Designing a minibinder against an FMN-binding domain

The target was an FMN-binding domain-containing protein from Chloroflexota, and the sequence used may represent just one domain of it.

Target sequence: MTTTPDATTTLGALYKDGSYTGSVADAHWGNVQVKVVIQNGKITDVSFLQYPNERSRSVMINEYADPQLSSEAIQAQSANVDIVTGATDTSEAFMQSLADALSQAKG

The starting design was an 82-residue minibinder: SKLIKKFHKKYKVPEIALYLIFNPVEDEPLDEDDEFLRDFLPYTDKQVDKIFDDIEKSVKGDKKVLKQAKQVKKLIKKLLAQ

Modelled complex:
């Protein structure tokens, strides 16, 4: 009567569950470092442990860009996201740190 | 935010760049390496003039914002001349 659900999709099988901290990456006005959470083989959370925050202008940029970058990474299930226009340095550093975190999650 | 959405829709300037223009930070001078200036690289000198003439008219009642808009325009013009 009941059947066992199929295995997860190809993308979902790539990541090992856990929490992974990426490398510290240079974003010119400060550093970016992310933490990724993998649940059921998928990225469920991407948070910034560090972001440029010495200048008020840097805080403004990251308050705008960081949620978009996190959301795009979760949607894409990868570090390969688009640059947030206006926040090129933060975007590039984000992708570098997240790629490192995801490399740790791959098994 | 209403003003940011207007300029974003009309000229395609990123909202964060407009936010930074409309929200000066008194003790932080603009720097030519500020990354939002590069958002204007696809525009011509004439387009930058038009955008900033419109911005300046829209903010003429706010001396701090008007001063910042003029400074940002100057930096963009310098960047475009390279």
């Amino acid at each position: 009567m009941t059947t066992t659900p199929d295995a997860t999709t190809t993308l979902g099988a790539l990541y090992k569950d856990g929490s992974y901290t990426g490398s510290v990456a240079d974003a010119h006005w400060g550093n970016v470092q992310v933490k990724v959470v993998i649940q059921n083989g998928k990225i469920t959370d991407v948070s910034f442990l560090q972001y440029p925050n010495e200048r008020s202008r840097s805080v403004m940029i990251n308050e705008y860009a960081d949620p978009q970058l996190s959301s795009e990474a979760i949607q894409a299930q990868s570090a390969n996201v688009d640059i947030v226009t206006g926040a090129t340095d933060t975007s590039e550093a984000f992708m570098q740190s997240l790629a490192d975190a995801l490399s740790q999650a791959k098994g | 935010s209403k003003l940011i959405k207007k300029f974003h829709k009309k000229y395609k300037v990123p909202e964060i760049a407009l936010y930074l223009i409309f929200n000066p930070v008194e003790d932080e001078p603009l720097d030519e390496d500020d990354e939002f200036l590069r958002d204007f690289l696809p525009y011509t000198d004439k387009q930058v003039d038009k955008i900033f003439d419109d911005i300046e008219k829209s903010v003429k009642g706010d001396k701090k914002v008007l001063k910042q808009a003029k400074q940002v325009k100057k930096l963009i013009k310098k960047l475009l001349a390279q």

The site on the target combined a helical face (S56, R57, M60, I61 and Y64, preceded by loop residue R55) with the T85–A87 loop and the helical residues T88–T90 that follow it. Another loop contributed H28 and W29. The binder met this surface with its second helix, a long acidic loop and its third helix.

All structures and binding outcomes here were predicted by computation, and none was measured experimentally. Each variant carried one binder mutation and was compared with the template, meaning the best design up to that point.

1. I16W, in the second helix, was predicted to impair binding. The isoleucine had rested against target I61, Y64 and G86, and tryptophan kept these partners while also reaching M60. Contacts shifted elsewhere: the binder's third helix gained packing on target T85 and G86, while binder L20 and V25 lost some on the helical face. The bulky indole may have changed how the binder sat, and the mutation was dropped.

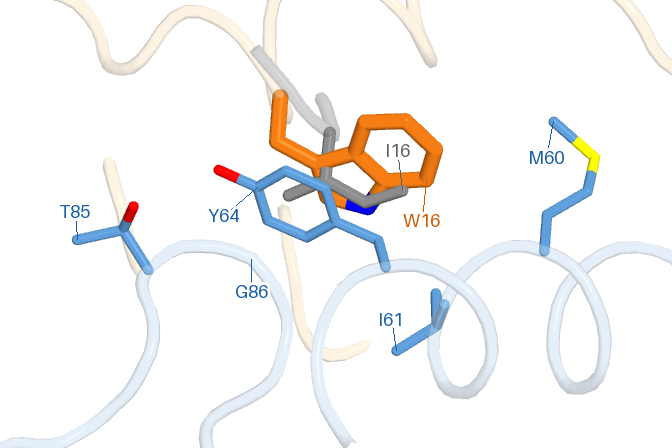
I16W with target M60, I61, Y64, T85 and G86, showing the old side chain in gray, the new one in orange and target residues in blue. In every panel, a dashed line is a polar contact in that particular model; only those that persist from model to model count as bonds in the text.

2. With L20N, a turn further along that helix, predicted binding was reduced. Leucine had lain against target R57, M60 and I61, whereas the asparagine variant could not be placed reliably. A plausible inference is that a polar amide suited this largely hydrophobic patch poorly.

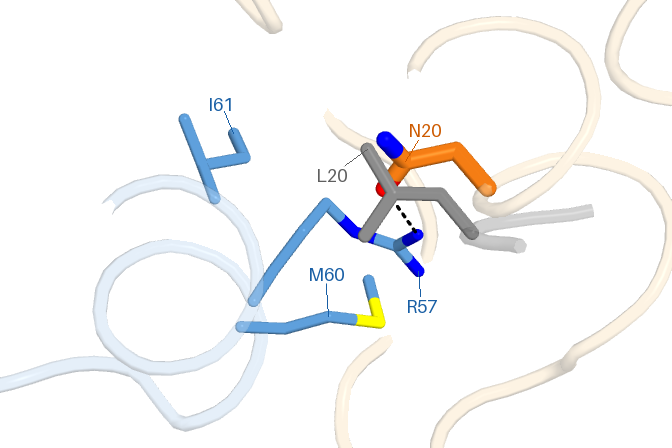
L20N beside target R57, M60 and I61.

3. E35K, in the third helix, was computed to be unfavorable. Glutamate had packed against target I61, A87 and D89 and hydrogen-bonded to the backbone of T88 and D89, despite the nearby negative charge of D89. The lysine variant had no dependable bound arrangement. Backbone NH groups at the start of a helix welcome a carboxylate, so losing that acceptor probably outweighed any relief of repulsion.

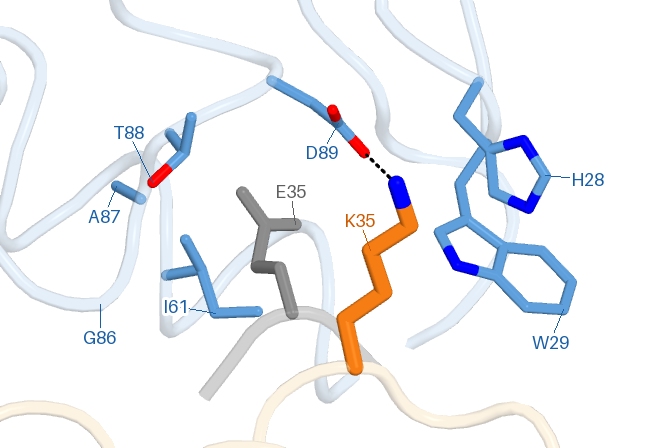
E35K among target H28, W29, I61 and G86–D89.

4. The modelled interaction got weaker with E28G, in the binder's loop. Glutamate had lain along target R55 and S56, hydrogen-bonding to the S56 side chain and the backbone of S56 and R57. Glycine only grazed R57. Binder D27 took over some of the contacts, but apparently could not make up for the missing side chain or a more flexible loop.

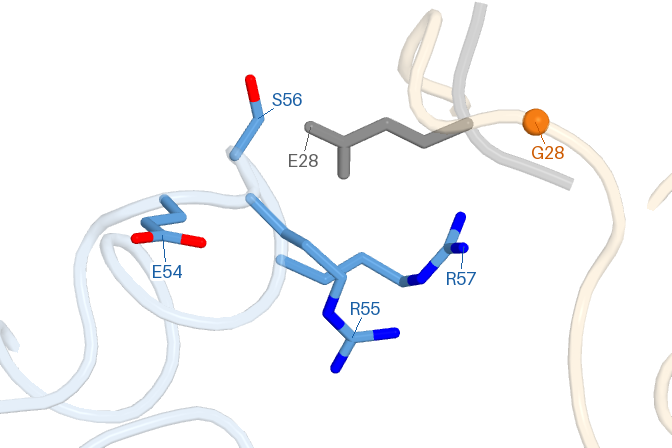
E28G with target E54, R55, S56 and R57.

5. L20V left predicted binding essentially unchanged, so the starting design remained the template. Valine touched target R57 but no longer reached M60 or I61, while new hydrogen bonds linked binder D33 to target W29 and binder E35 to target T90. Taken with L20N, this suggested that nonpolar character mattered more than length here.

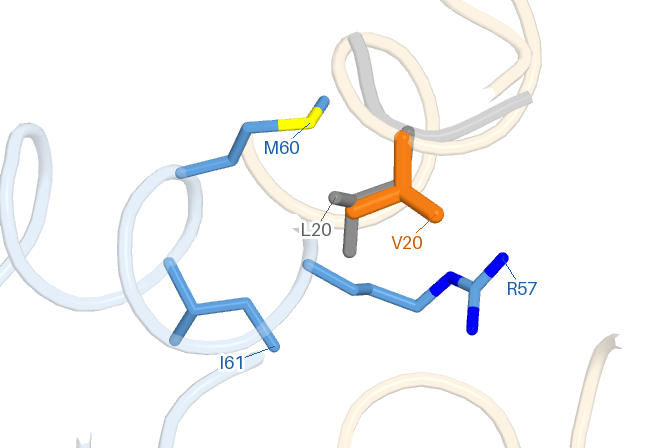
L20V beside target R57, M60 and I61.

6. I16F was predicted to improve binding greatly, and this variant became the template. Phenylalanine kept the same target partners, I61, Y64 and G86. In the binder's third helix, E35 gained a hydrogen bond to the target's T90 backbone, and F36 and D39 settled against target G86 and T85, respectively. Binder L20, V25 and P29 lost contacts. Several of these shifts had also accompanied tryptophan, so they cannot alone explain the gain. The phenyl ring may simply have filled the space better than either isoleucine or the larger indole.

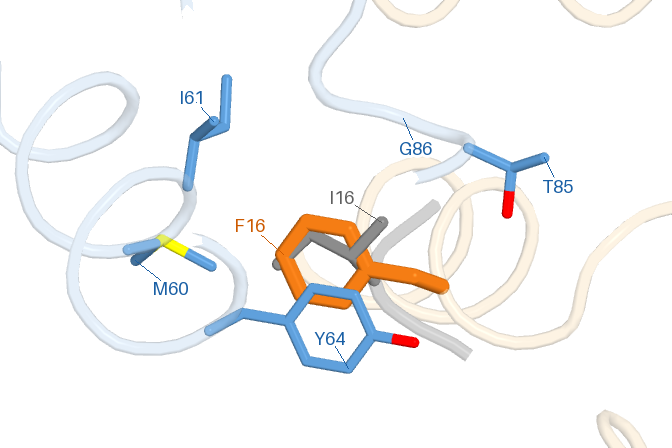
I16F with target M60, I61, Y64, T85 and G86.

7. Y19I, in the second helix, made the modelled interaction much weaker. Tyrosine had leaned on target M60, but isoleucine found no lasting partner. Methionine packs well against aromatic rings, and the shorter, branched side chain probably could not span the gap.

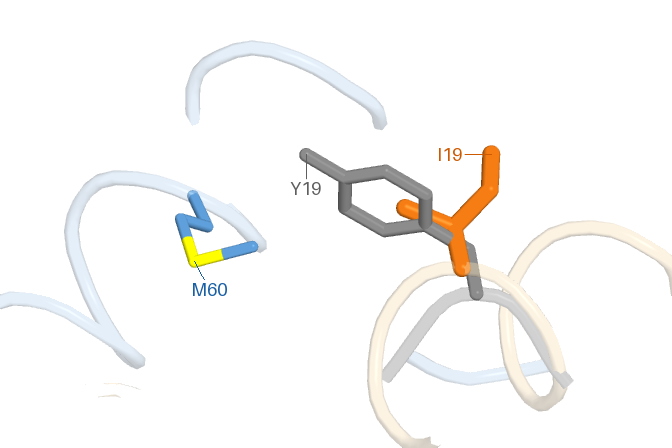
Y19I and target M60.

8. D33N, in the loop, was computed to be about neutral and was not kept. Both side chains rested on target H28. The variant added hydrogen bonds from its residue 33 backbone to target W29 and from binder E35 to target T90, with no evident net benefit. The charge at this position seemed dispensable.

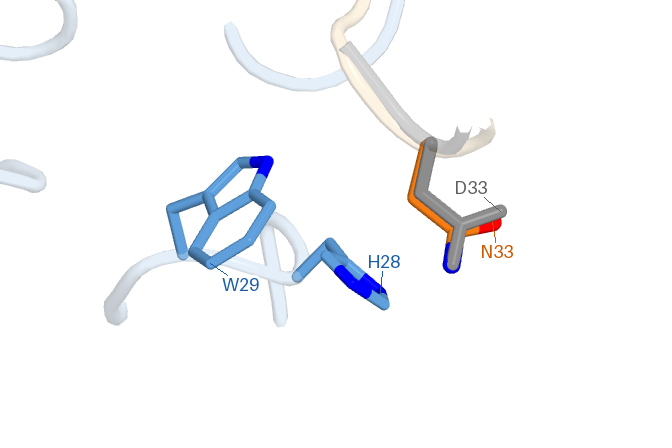
D33N near target H28 and W29.

9. Predicted binding was reduced by Y19R. Arginine gave up the packing on target M60 and only brushed Y64, while binder L20 lost touch with target I61. Length alone, it appeared, could not replace an aromatic face.

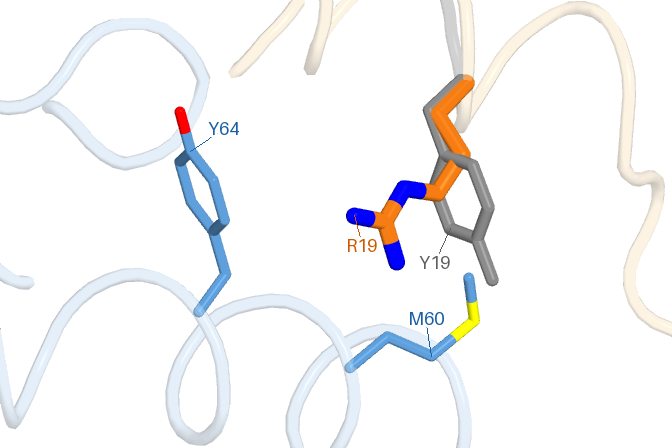
Y19R with target M60 and Y64.

10. L30I, in the loop, was computed to be favorable and joined I16F in the template. Leucine had made only glancing contact with target R57, whereas isoleucine packed against it, although binder E28 lost its hydrogen bond to the target's S56 side chain. Arginine has a long nonpolar stem, and branching nearer the backbone may have positioned isoleucine better against it.

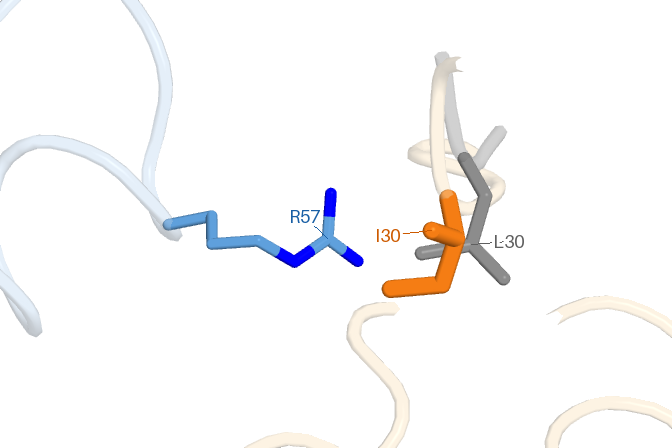
L30I next to target R57.

11. Y19I, now made on the template containing I30, was again predicted to impair binding. As before, the contact with target M60 disappeared and nothing stable replaced it. The altered loop did not seem to remove the need for the ring.

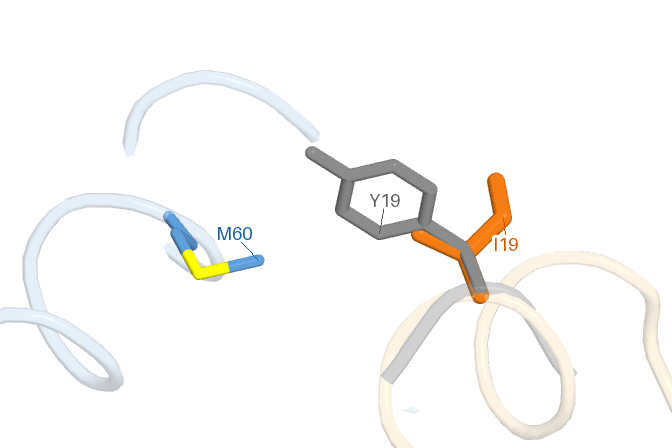
Y19I in the I30 template, with target M60.

12. With I30D, predicted binding was sharply reduced. Aspartate might have been expected to pair with target R57, but it lost the isoleucine's packing and made no persistent contact. Binder E28 also slipped away from target R55 and S56, while binder V25 and E26 engaged S56 instead. Another negative charge in an already acidic loop may have distorted it.

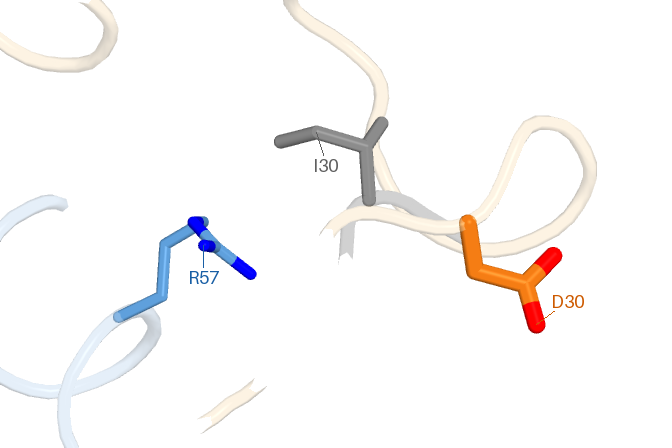
I30D next to target R57.

13. E28R was computed to be highly unfavorable. Glutamate had held the backbone of target S56 and R57, and no trustworthy placement emerged for the arginine variant. Presumably the mutation both removed a hydrogen-bond acceptor and brought positive charge toward target R55 and R57.

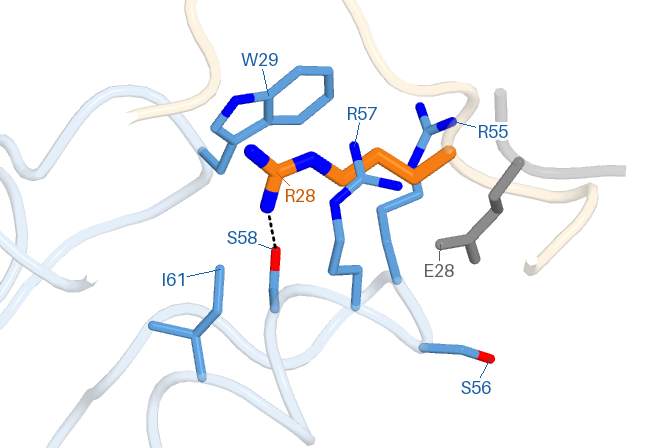
E28R among target W29, R55–S58 and I61.

14. The modelled interaction got far weaker with F16Y. The ring still met target I61 and Y64, but it lost G86 and formed a hydrogen bond to the M60 backbone. The added hydroxyl probably displaced the ring or was costly to bury. Together with I16W, this pointed to a closely fitted, nonpolar space.

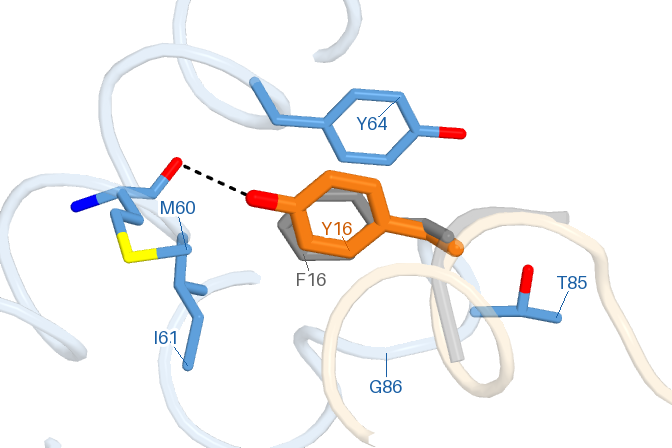
F16Y with target M60, I61, Y64, T85 and G86.

15. F36W, in the third helix, was predicted to impair binding severely. Tryptophan still lay on target G86, but binder F16 no longer did, and the salt bridge to target R57 passed from binder D34 to E28. Glycine lets rings approach the backbone closely, and the larger ring may have crowded F16 off this shared surface.

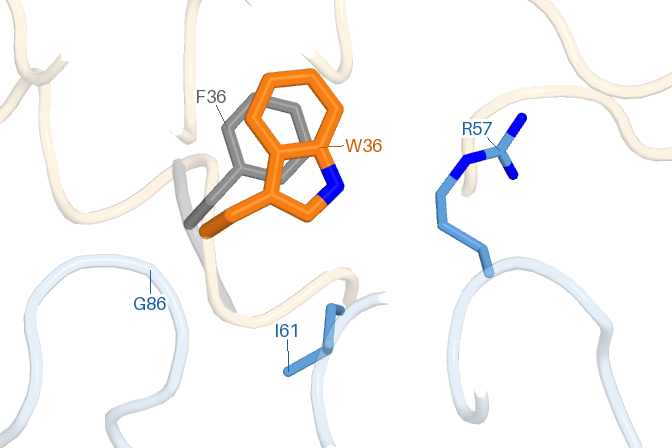
F36W with target R57, I61 and G86.

16. E28N greatly reduced predicted binding. Asparagine retained packing on target R55 and hydrogen bonds with R57, and binder L20 and P29 regained contact with R57, but the hold on target S56 was lost. Considering glycine and arginine as well, the position seemed to need glutamate's reach, its negative charge, or both.

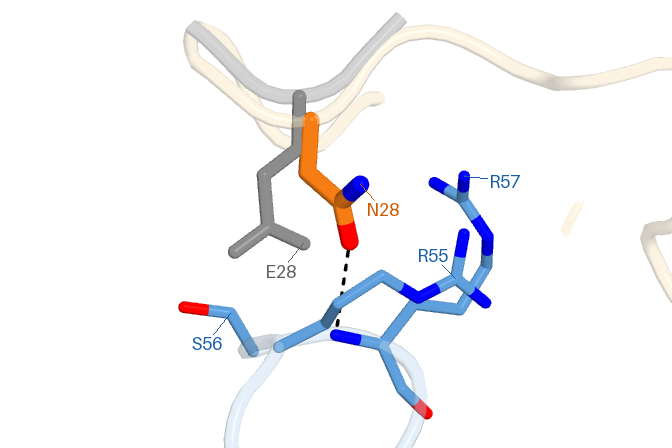
E28N with target R55, S56 and R57.

The best design overall carried I16F and L30I. Its predicted binding was much improved over the start, and its interface was modelled with confidence.

Final sequence: SKLIKKFHKKYKVPEFALYLIFNPVEDEPIDEDDEFLRDFLPYTDKQVDKIFDDIEKSVKGDKKVLKQAKQVKKLIKKLLAQ

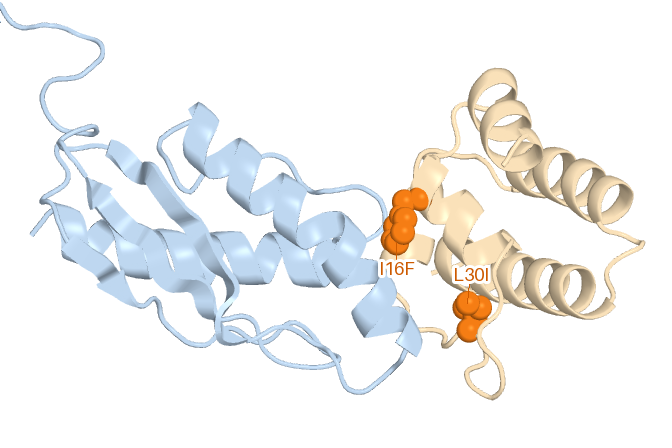
The final complex, with the target in pale blue, the binder in pale orange and the changed side chains F16 and I30 as orange spheres.

Against this target, the predictions favored well-fitted aromatic rings: phenylalanine at binder position 16 against target I61, Y64 and G86, tyrosine at 19 on target M60, and phenylalanine at 36 over target G86. They preferred isoleucine at binder position 30 alongside target R57, and accepted either leucine or valine at 20. Binder glutamates 28 and 35 appeared to anchor the interface on the target backbone at S56–R57 and T88–T90, respectively. Salt bridges from binder D34 to target R55 and R57, and from binder R38 to target D89, completed the modelled interface, although neither binder residue was mutated. The predictions argued against tryptophan at binder positions 16 or 36, tyrosine at 16, loss of the ring at 19, asparagine at 20, aspartate at 30, and every replacement tried for the two anchoring glutamates.